Engineering a nanobody against a bacterial DUF7660 domain-containing protein

Target sequence: MEHKQHKLKTEMATKLRDALEQVSDERSFVEFLAHLATDWFTEAEIEATMPSSPYSSGVLGWENGSIGAFLEASCAWANASTKGLKYYTPSENPWRRAADILMAGKIYE

Starting nanobody (VHH) sequence: QVQLQESGGGLVQPGGSLRLSCAASGTGFKFNYAGWYRQAPGKERELVASILLPDVILYAESVEGRFTISRDNVKNTLYLQMNSLKPEDTAMYYCRDLVSDSWGQGTQVTVSS

Structure prediction before any mutation:
């Protein structure tokens, strides 16, 4: 079980990162959004069989478990990253910048 | 508003097979994020299998290797092929659309010698 979940976690993280890296226009942004949605639903289904602690992130790393928390985190990260962060430079492509903001909604607190 | 209708349940002997179907009513519906769940008397409802866009498939450990979830994009139908059935598989089986959180009314599967 644990080896199988670790492999799935790695594969999901790779798929999501690759989709983000491909974002350059509306079509690729929508594709990224679909991957982000799949990442959410995959964690929810795994959690249905092996619930995590309510005080920890889920198996795929989702920290924000409500629509409101996700949106607030996206907004807060966007404001914090306008001039960049240690390992992040804002893209001049607005589709990619928007995708970065949504990705941060998953994990930013 | 999507309405889901399961079919294909019944009485089968151990080692037998059944194929469950879940048909959706409503224009524009697609089984992009969907699954099969089951509930035996006196037990909580549990995940059996999920199929998520584009190709993520999850199975409960108790059914892996025996059950296969699939969907037909043209017929807009979700399937569960159940092989090598055991008495422990006896339950009411439900399909669910994860996006709308809609459930069917269930189809009974009874595995008995």
């Amino acid at each position: 079980m644990e080896h199988k979940q670790h492999k799935l976690k790695t594969e999901m993280a790779t798929k999501l990162r690759d989709a983000l890296e491909q974002v350059s226009d509306e079509r690729s942004f929508v594709e990224f959004l679909a991957h982000l949605a799949t990442d959410w639903f995959t964690e929810a289904e795994i959690e249905a069989t092996m619930p995590s602690s309510p005080y920890s992130s889920g198996v795929l790393g989702w920290e924000n478990g409500s629509i409101g928390a996700f949106l607030e985190a996206s907004c807060a990260w966007a404001n914090a990253s306008t001039k960049g962060l240690k390992y992040y430079t804002p893209s001049e492509n607005p589709w990619r910048r928007a995708a970065d903001i949504l990705m941060a909604g998953k994990i930013y607190e | 508003q999507v309405q889901l209708q399961e079919s294909g349940g019944g009485l089968v002997q151990p080692g037998g097979s059944l194929r469950l179907s879940c048909a959706a009513s409503g224009t524009g519906f697609k089984f992009n994020y969907a699954g099969w769940y089951r509930q035996a008397p006196g037990k909580e409802r549990e995940l059996v299998a999920s199929i998520l866009l584009p190709d993520v498939i999850l199975y409960a450990e108790s059914v892996e290797g025996r059950f296969t979830i699939s969907r037909d994009n043209v017929k807009n139908t979700l399937y569960l092929q159940m092989n090598s059935l055991k008495p422990e598989d006896t339950a009411m089986y439900y399909c669910r659309d994860l996006v709308s959180d809609s459930w069917g009314q269930g189809t009974q599967v009874t595995v008995s010698s």

The site on this DUF7660 protein is almost entirely helical and centers on target residues Thr38, Phe41, Thr42 and Glu45. Around them lie Glu31, Ala34 and His35 in one direction, Ile46 and Thr49 in the other, and Lys4, Leu8, Met12 and Lys15 from earlier in the chain. The starting nanobody meets the site with all three complementarity-determining regions (CDRs) and part of its framework.

Residues are numbered sequentially along each chain, without an antibody numbering scheme, and every substitution is in the binder. All structures and outcomes here are predicted, and none rests on a measurement.

Trial 1. The first variant has leucine in place of Tyr33, phenylalanine in place of Arg96 and glycine in place of Leu98. In CDR1, Tyr33 hydrogen-bonds to target Thr38 and lies against Phe41. In CDR3, Arg96 grazes target Glu45, while Leu98 contacts Phe41 and Glu45. Predicted binding after these substitutions is weaker, and the starting design stays. No reliable bound structure emerges. Less cover for Phe41 is a plausible cause, but the three effects cannot be separated.

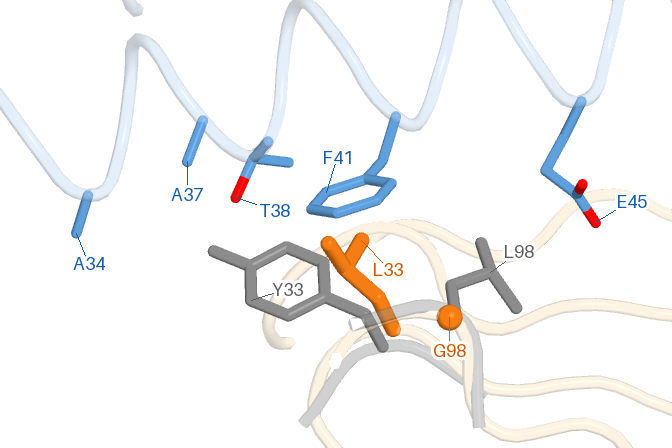
Leucine in place of Tyr33 and glycine in place of Leu98, laid onto the earlier design's pose, with old side chains gray, new ones orange and target residues, including Thr38, Phe41 and Glu45, blue. The close-ups each come from a single predicted structure, whose polar contacts are dashed; some don't hold up in repeat predictions, and the text doesn't count them.

Trial 2. Tryptophan in place of Tyr33 accompanies two CDR2 substitutions, arginine in place of Ser50 and glutamate in place of Leu53. Tyr33 and the Leu53 backbone hydrogen-bond to target Thr38, and Ser50 to target Glu45. In silico, affinity declines relative to the starting design, which is kept. The variant's placement is uncertain; tryptophan and arginine may be too bulky here.

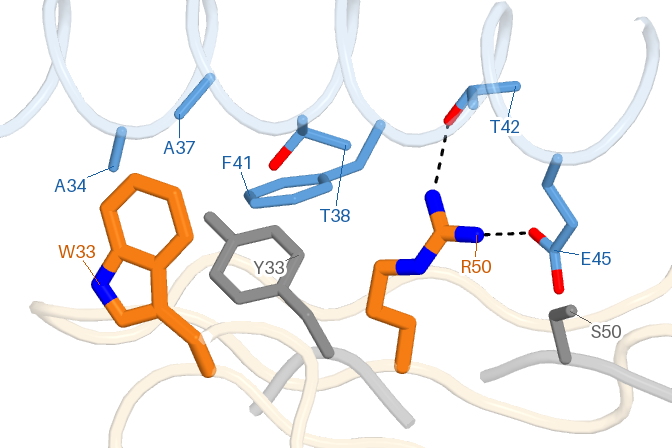
Tryptophan in place of Tyr33 and arginine in place of Ser50, near target Thr38, Phe41 and Glu45.

Trial 3. Isoleucine goes in place of Leu58, a CDR2 residue resting against target Glu45. The predicted outcome for engagement of the target is essentially no change, so leucine stays. Isoleucine touches target Thr42 as well as Glu45, and binder Leu47 reaches target Ala48. Added contacts evidently need not bring a gain.

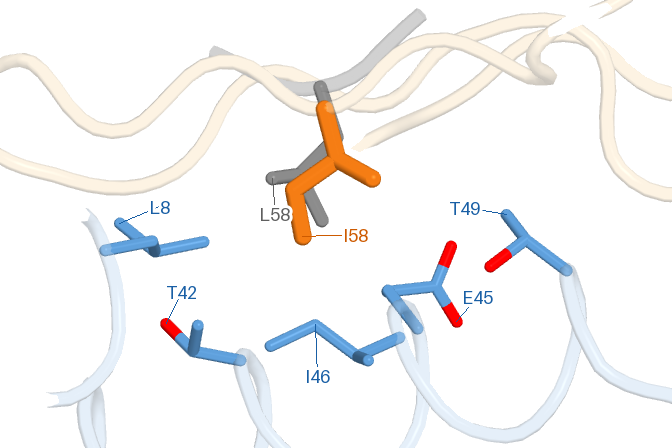
Isoleucine in place of Leu58, near target Thr42, Glu45 and Ile46.

Trial 4. This variant has isoleucine in place of Val56, which contacts target Met12 from CDR2. Modelled affinity, with the best design so far as reference, is maintained, and valine is kept. Isoleucine meets the same methionine, so its extra carbon appears to add little.

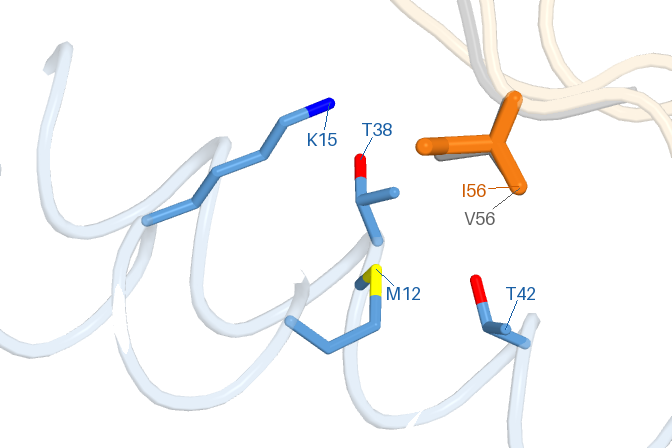
Isoleucine in place of Val56, near target Met12 and Lys15.

Trial 5. Valine stands in place of Tyr33, the CDR1 partner of target Thr38 and Phe41. Binding after this substitution is predicted to be weaker, and tyrosine stays. The new contacts are unresolved, but a short, branched side chain probably cannot span the surface that a ring covers.

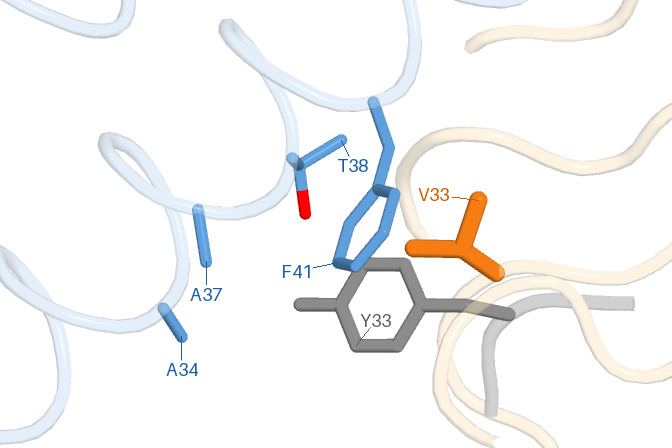
Valine in place of Tyr33, near target Thr38 and Phe41.

Trial 6. Alanine in place of Val56 is combined with leucine in place of Arg96 and tyrosine in place of Leu98. On the target, Val56 touches Met12, Arg96 brushes Glu45, and Leu98 meets Phe41 and Glu45. In silico, affinity declines relative to the best design so far, still the starting one. No dependable complex is obtained. A smaller contact with Met12, the lost positive charge or crowding at Phe41 could each contribute.

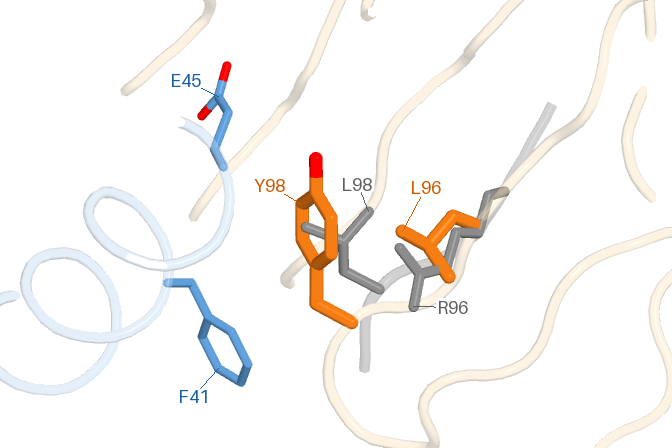
Tyrosine in place of Leu98 and leucine in place of Arg96, near target Phe41 and Glu45.

Trial 7. CDR2 receives asparagine in place of Ser50, serine in place of Leu53 and phenylalanine in place of Pro54. Ser50 hydrogen-bonds to target Glu45 and the Leu53 backbone to Thr38, while Pro54 has no consistent partner. The predicted outcome for engagement is an improvement, and all three substitutions are carried forward. Phe54 lies across target Glu31, Ala34, His35 and Thr38, Asn50 rests on Glu45, and Ser53 only skims Thr38. Binder Leu47 leaves target Glu45 and Thr49, and binder Asp55 loses its salt bridge to target Lys15. Helix surface buried by the new ring may outweigh these losses, although this trial isolates no single substitution.

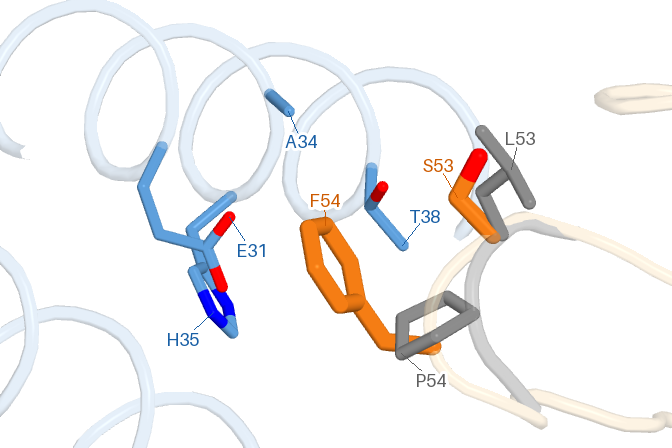
Phenylalanine in place of Pro54 and serine in place of Leu53, near target Glu31, Ala34, His35 and Thr38.

Trial 8. Phenylalanine goes in place of Leu98, which sits against target Phe41 and Glu45. Computed affinity, with the best design so far as reference, decreases sharply, so leucine stays. The variant cannot be placed with confidence. The space beside Phe41 may admit a flexible aliphatic side chain more readily than a rigid ring.

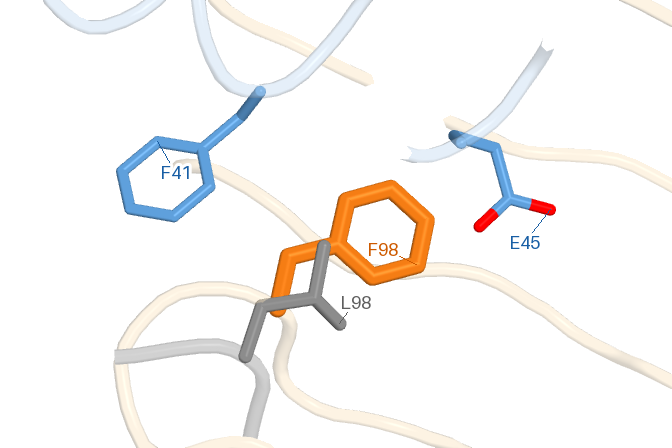
Phenylalanine in place of Leu98, near target Phe41 and Glu45.

Trial 9. This variant has tyrosine in place of Leu52, a CDR2 residue touching target Phe41 and Thr42. Predicted binding after the substitution is much weaker, and it is discarded. With no trustworthy structure the cause is open, but one possibility is the cost of burying a hydroxyl without a hydrogen-bond partner.

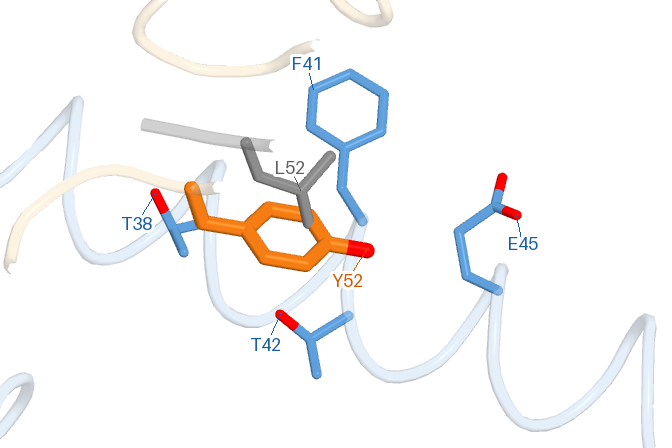
Tyrosine in place of Leu52, near target Phe41, Thr42 and Glu45.

Trial 10. CDR2 takes tyrosine in place of Phe54, methionine in place of Leu58 and phenylalanine in place of Tyr59. Phe54 covers the target patch from Glu31 to Thr38; Leu58 now only grazes target Leu8, Thr42, Glu45 and Ile46; Tyr59 makes no lasting contact. In silico, affinity declines steeply relative to the best design so far, and none is kept. The bound arrangement is uncertain. A hydroxyl at position 54 may fit poorly, though either other substitution could be responsible.

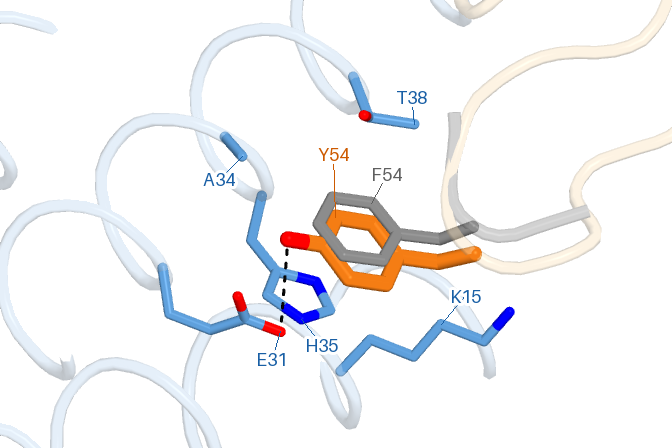
Tyrosine in place of Phe54, near target Lys15, Glu31, Ala34, His35 and Thr38.

Trial 11. Valine stands in place of Phe54, whose ring contacts target Glu31, Ala34, His35 and Thr38. The predicted outcome for engagement is a large loss, so phenylalanine stays. No new contacts can be assigned, but this single substitution shows that position 54 matters, probably because a broad side chain is needed to bridge successive helical turns.

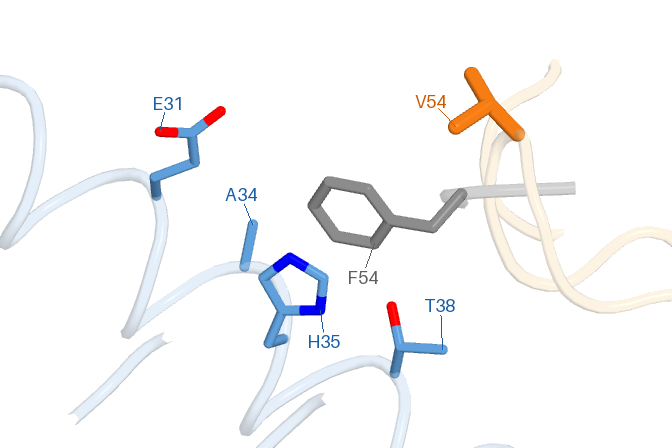
Valine in place of Phe54, near target Glu31, Ala34, His35 and Thr38.

Trial 12. Aspartate goes in place of Leu58, which lightly touches target Leu8, Thr42, Glu45 and Ile46. Modelled affinity decreases greatly against the best design so far, and leucine is retained. The variant finds no convincing position. A carboxylate would likely be repelled by Glu45 and poorly solvated beside the nonpolar residues, so even a light contact can restrict the choice of side chain.

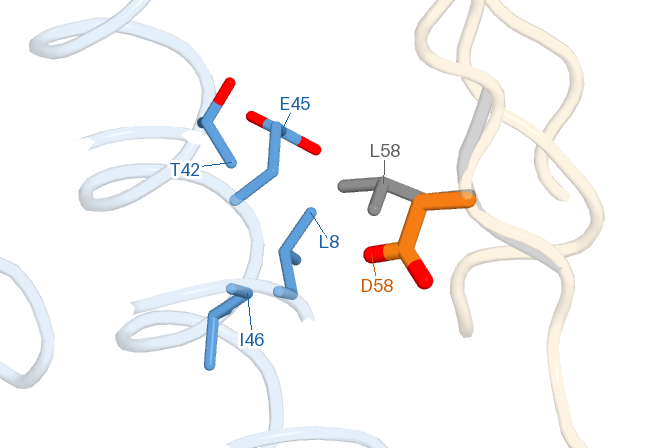
Aspartate in place of Leu58, laid onto the earlier design's pose, near target Leu8, Thr42, Glu45 and Ile46.

Trial 13. This variant has phenylalanine in place of Arg96, which in the best design so far forms a salt bridge with target Glu45. Binding after the substitution is predicted to be far weaker, and arginine stays. Although the complex is unresolved, loss of the charge pair is the likely reason.

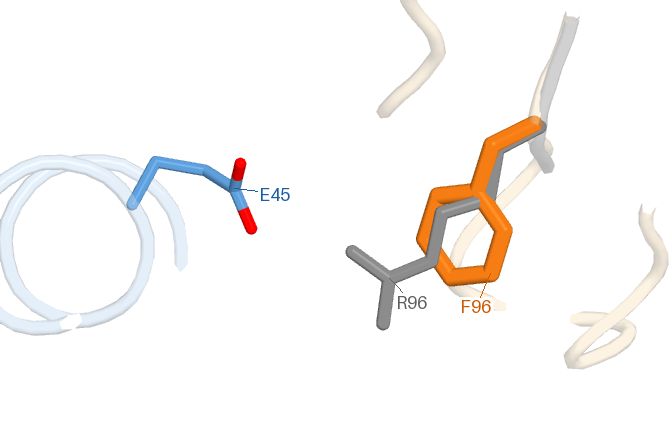
Phenylalanine in place of Arg96, laid onto the earlier design's pose, near target Glu45.

Trial 14. Tryptophan stands in place of Tyr59, which has no stable contact with the target. In silico, affinity is on par with the best design so far, so tyrosine is kept. Tryptophan also finds no partner, while binder Leu58 settles against target Ile46 and binder Phe54 leaves target Glu31. Position 59 seems too remote for the choice of ring to matter much.

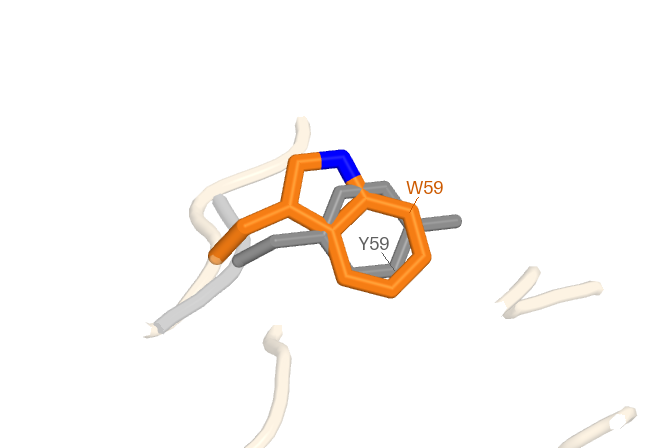
Tryptophan in place of Tyr59, with no target residue close enough to be drawn.

Trial 15. Tyrosine in place of Leu98, the neighbor of target Phe41 and Glu45, is now tested alone. The computed outcome for engagement is a large loss, and leucine stays. No reliable structure results, but the agreement with trial 8 suggests that an aromatic ring fits poorly here, with or without a hydroxyl.

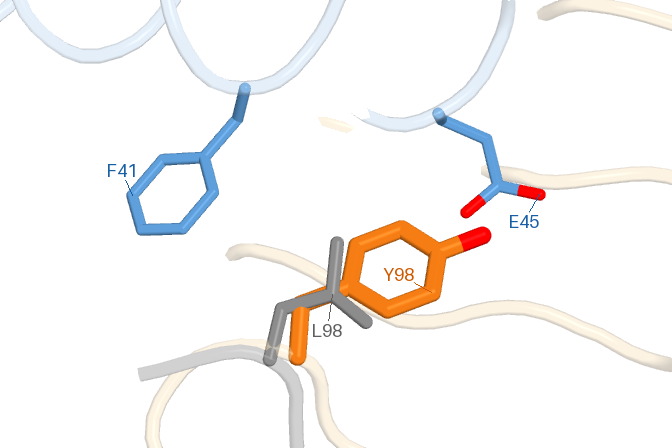
Tyrosine in place of Leu98, near target Phe41 and Glu45.

Trial 16. Histidine goes in place of Tyr33, which now contacts target Ala37, Thr38 and Phe41 and hydrogen-bonds to Thr38. Predicted affinity, with the best design so far as reference, increases, and histidine is carried forward. His33 still lies against Thr38 and Phe41, without the hydrogen bond or the Ala37 contact. Binder Ser53 closes on Thr38, and binder Glu61 touches target Met1. Taken with the valine of trial 5, this suggests that a compact, flat ring matters more than the hydrogen bond.

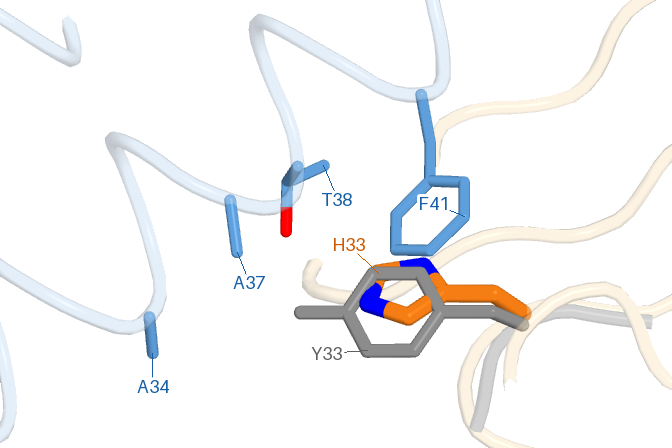
Histidine in place of Tyr33, near target Ala37, Thr38 and Phe41.

Trial 17. This variant has phenylalanine in place of Leu52, which rests on target Phe41 and Thr42. Predicted binding after the substitution is stronger, and it is kept. Phe52 holds both contacts and extends to target Glu45, while binder Leu47 regains target Thr49. The binder gives up a hydrogen bond from Asn50 to Glu45 and contacts from Val56 to Thr38 and from Glu61 to Met1. The ring probably fills the space more completely. The contrast with trial 9 points to tyrosine's hydroxyl as the obstacle there, although that variant also differs at position 33.

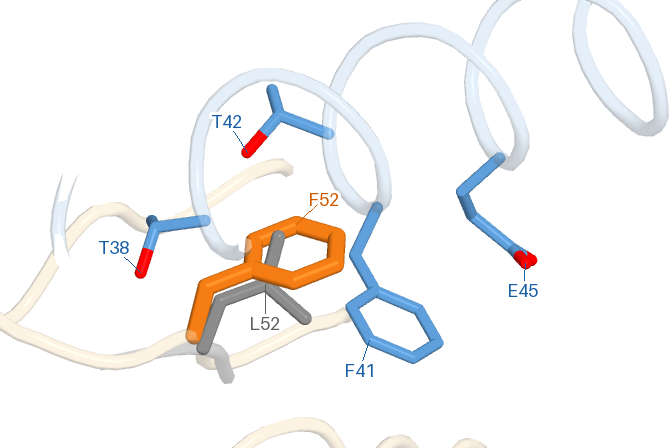
Phenylalanine in place of Leu52, near target Phe41, Thr42 and Glu45.

The best design overall comes from trial 17 and carries His33, Asn50, Phe52, Ser53 and Phe54. It is predicted to bind far better than the starting nanobody, with moderate confidence in the modelled interface.

Final sequence: QVQLQESGGGLVQPGGSLRLSCAASGTGFKFNHAGWYRQAPGKERELVANIFSFDVILYAESVEGRFTISRDNVKNTLYLQMNSLKPEDTAMYYCRDLVSDSWGQGTQVTVSS

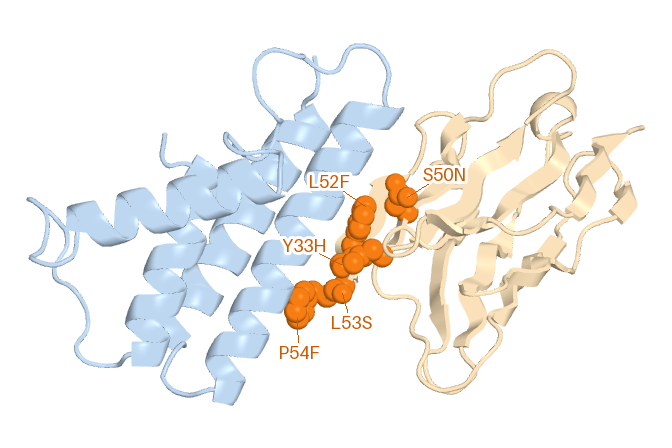
The whole final complex, with the target pale blue, the binder pale orange and the side chains that differ from the start as orange spheres.

The predictions favor a binder that covers the target's helical surface from Glu31 to Glu45 with closely fitted side chains. Phenylalanine suits binder position 54, over target Ala34, His35 and Thr38, and position 52, over Phe41 and Thr42. The binder's compact His33 ring and aliphatic Leu98 and Val99 also surround Phe41. Target Glu45 is best served by polar partners, a salt bridge from Arg96 and a hydrogen bond from framework Tyr37. Tyr37 and Val99 are never varied, nor is binder Glu64, which pairs with target Lys4, and the separate contributions of Asn50 and Ser53 are unknown.

The predictions disfavor valine at binder positions 33 and 54, tyrosine at 52, phenylalanine or tyrosine at 98, aspartate at 58, and a hydrophobic residue in place of Arg96. Conservative single substitutions at 56, 58 and 59 are tolerated but bring no predicted gain.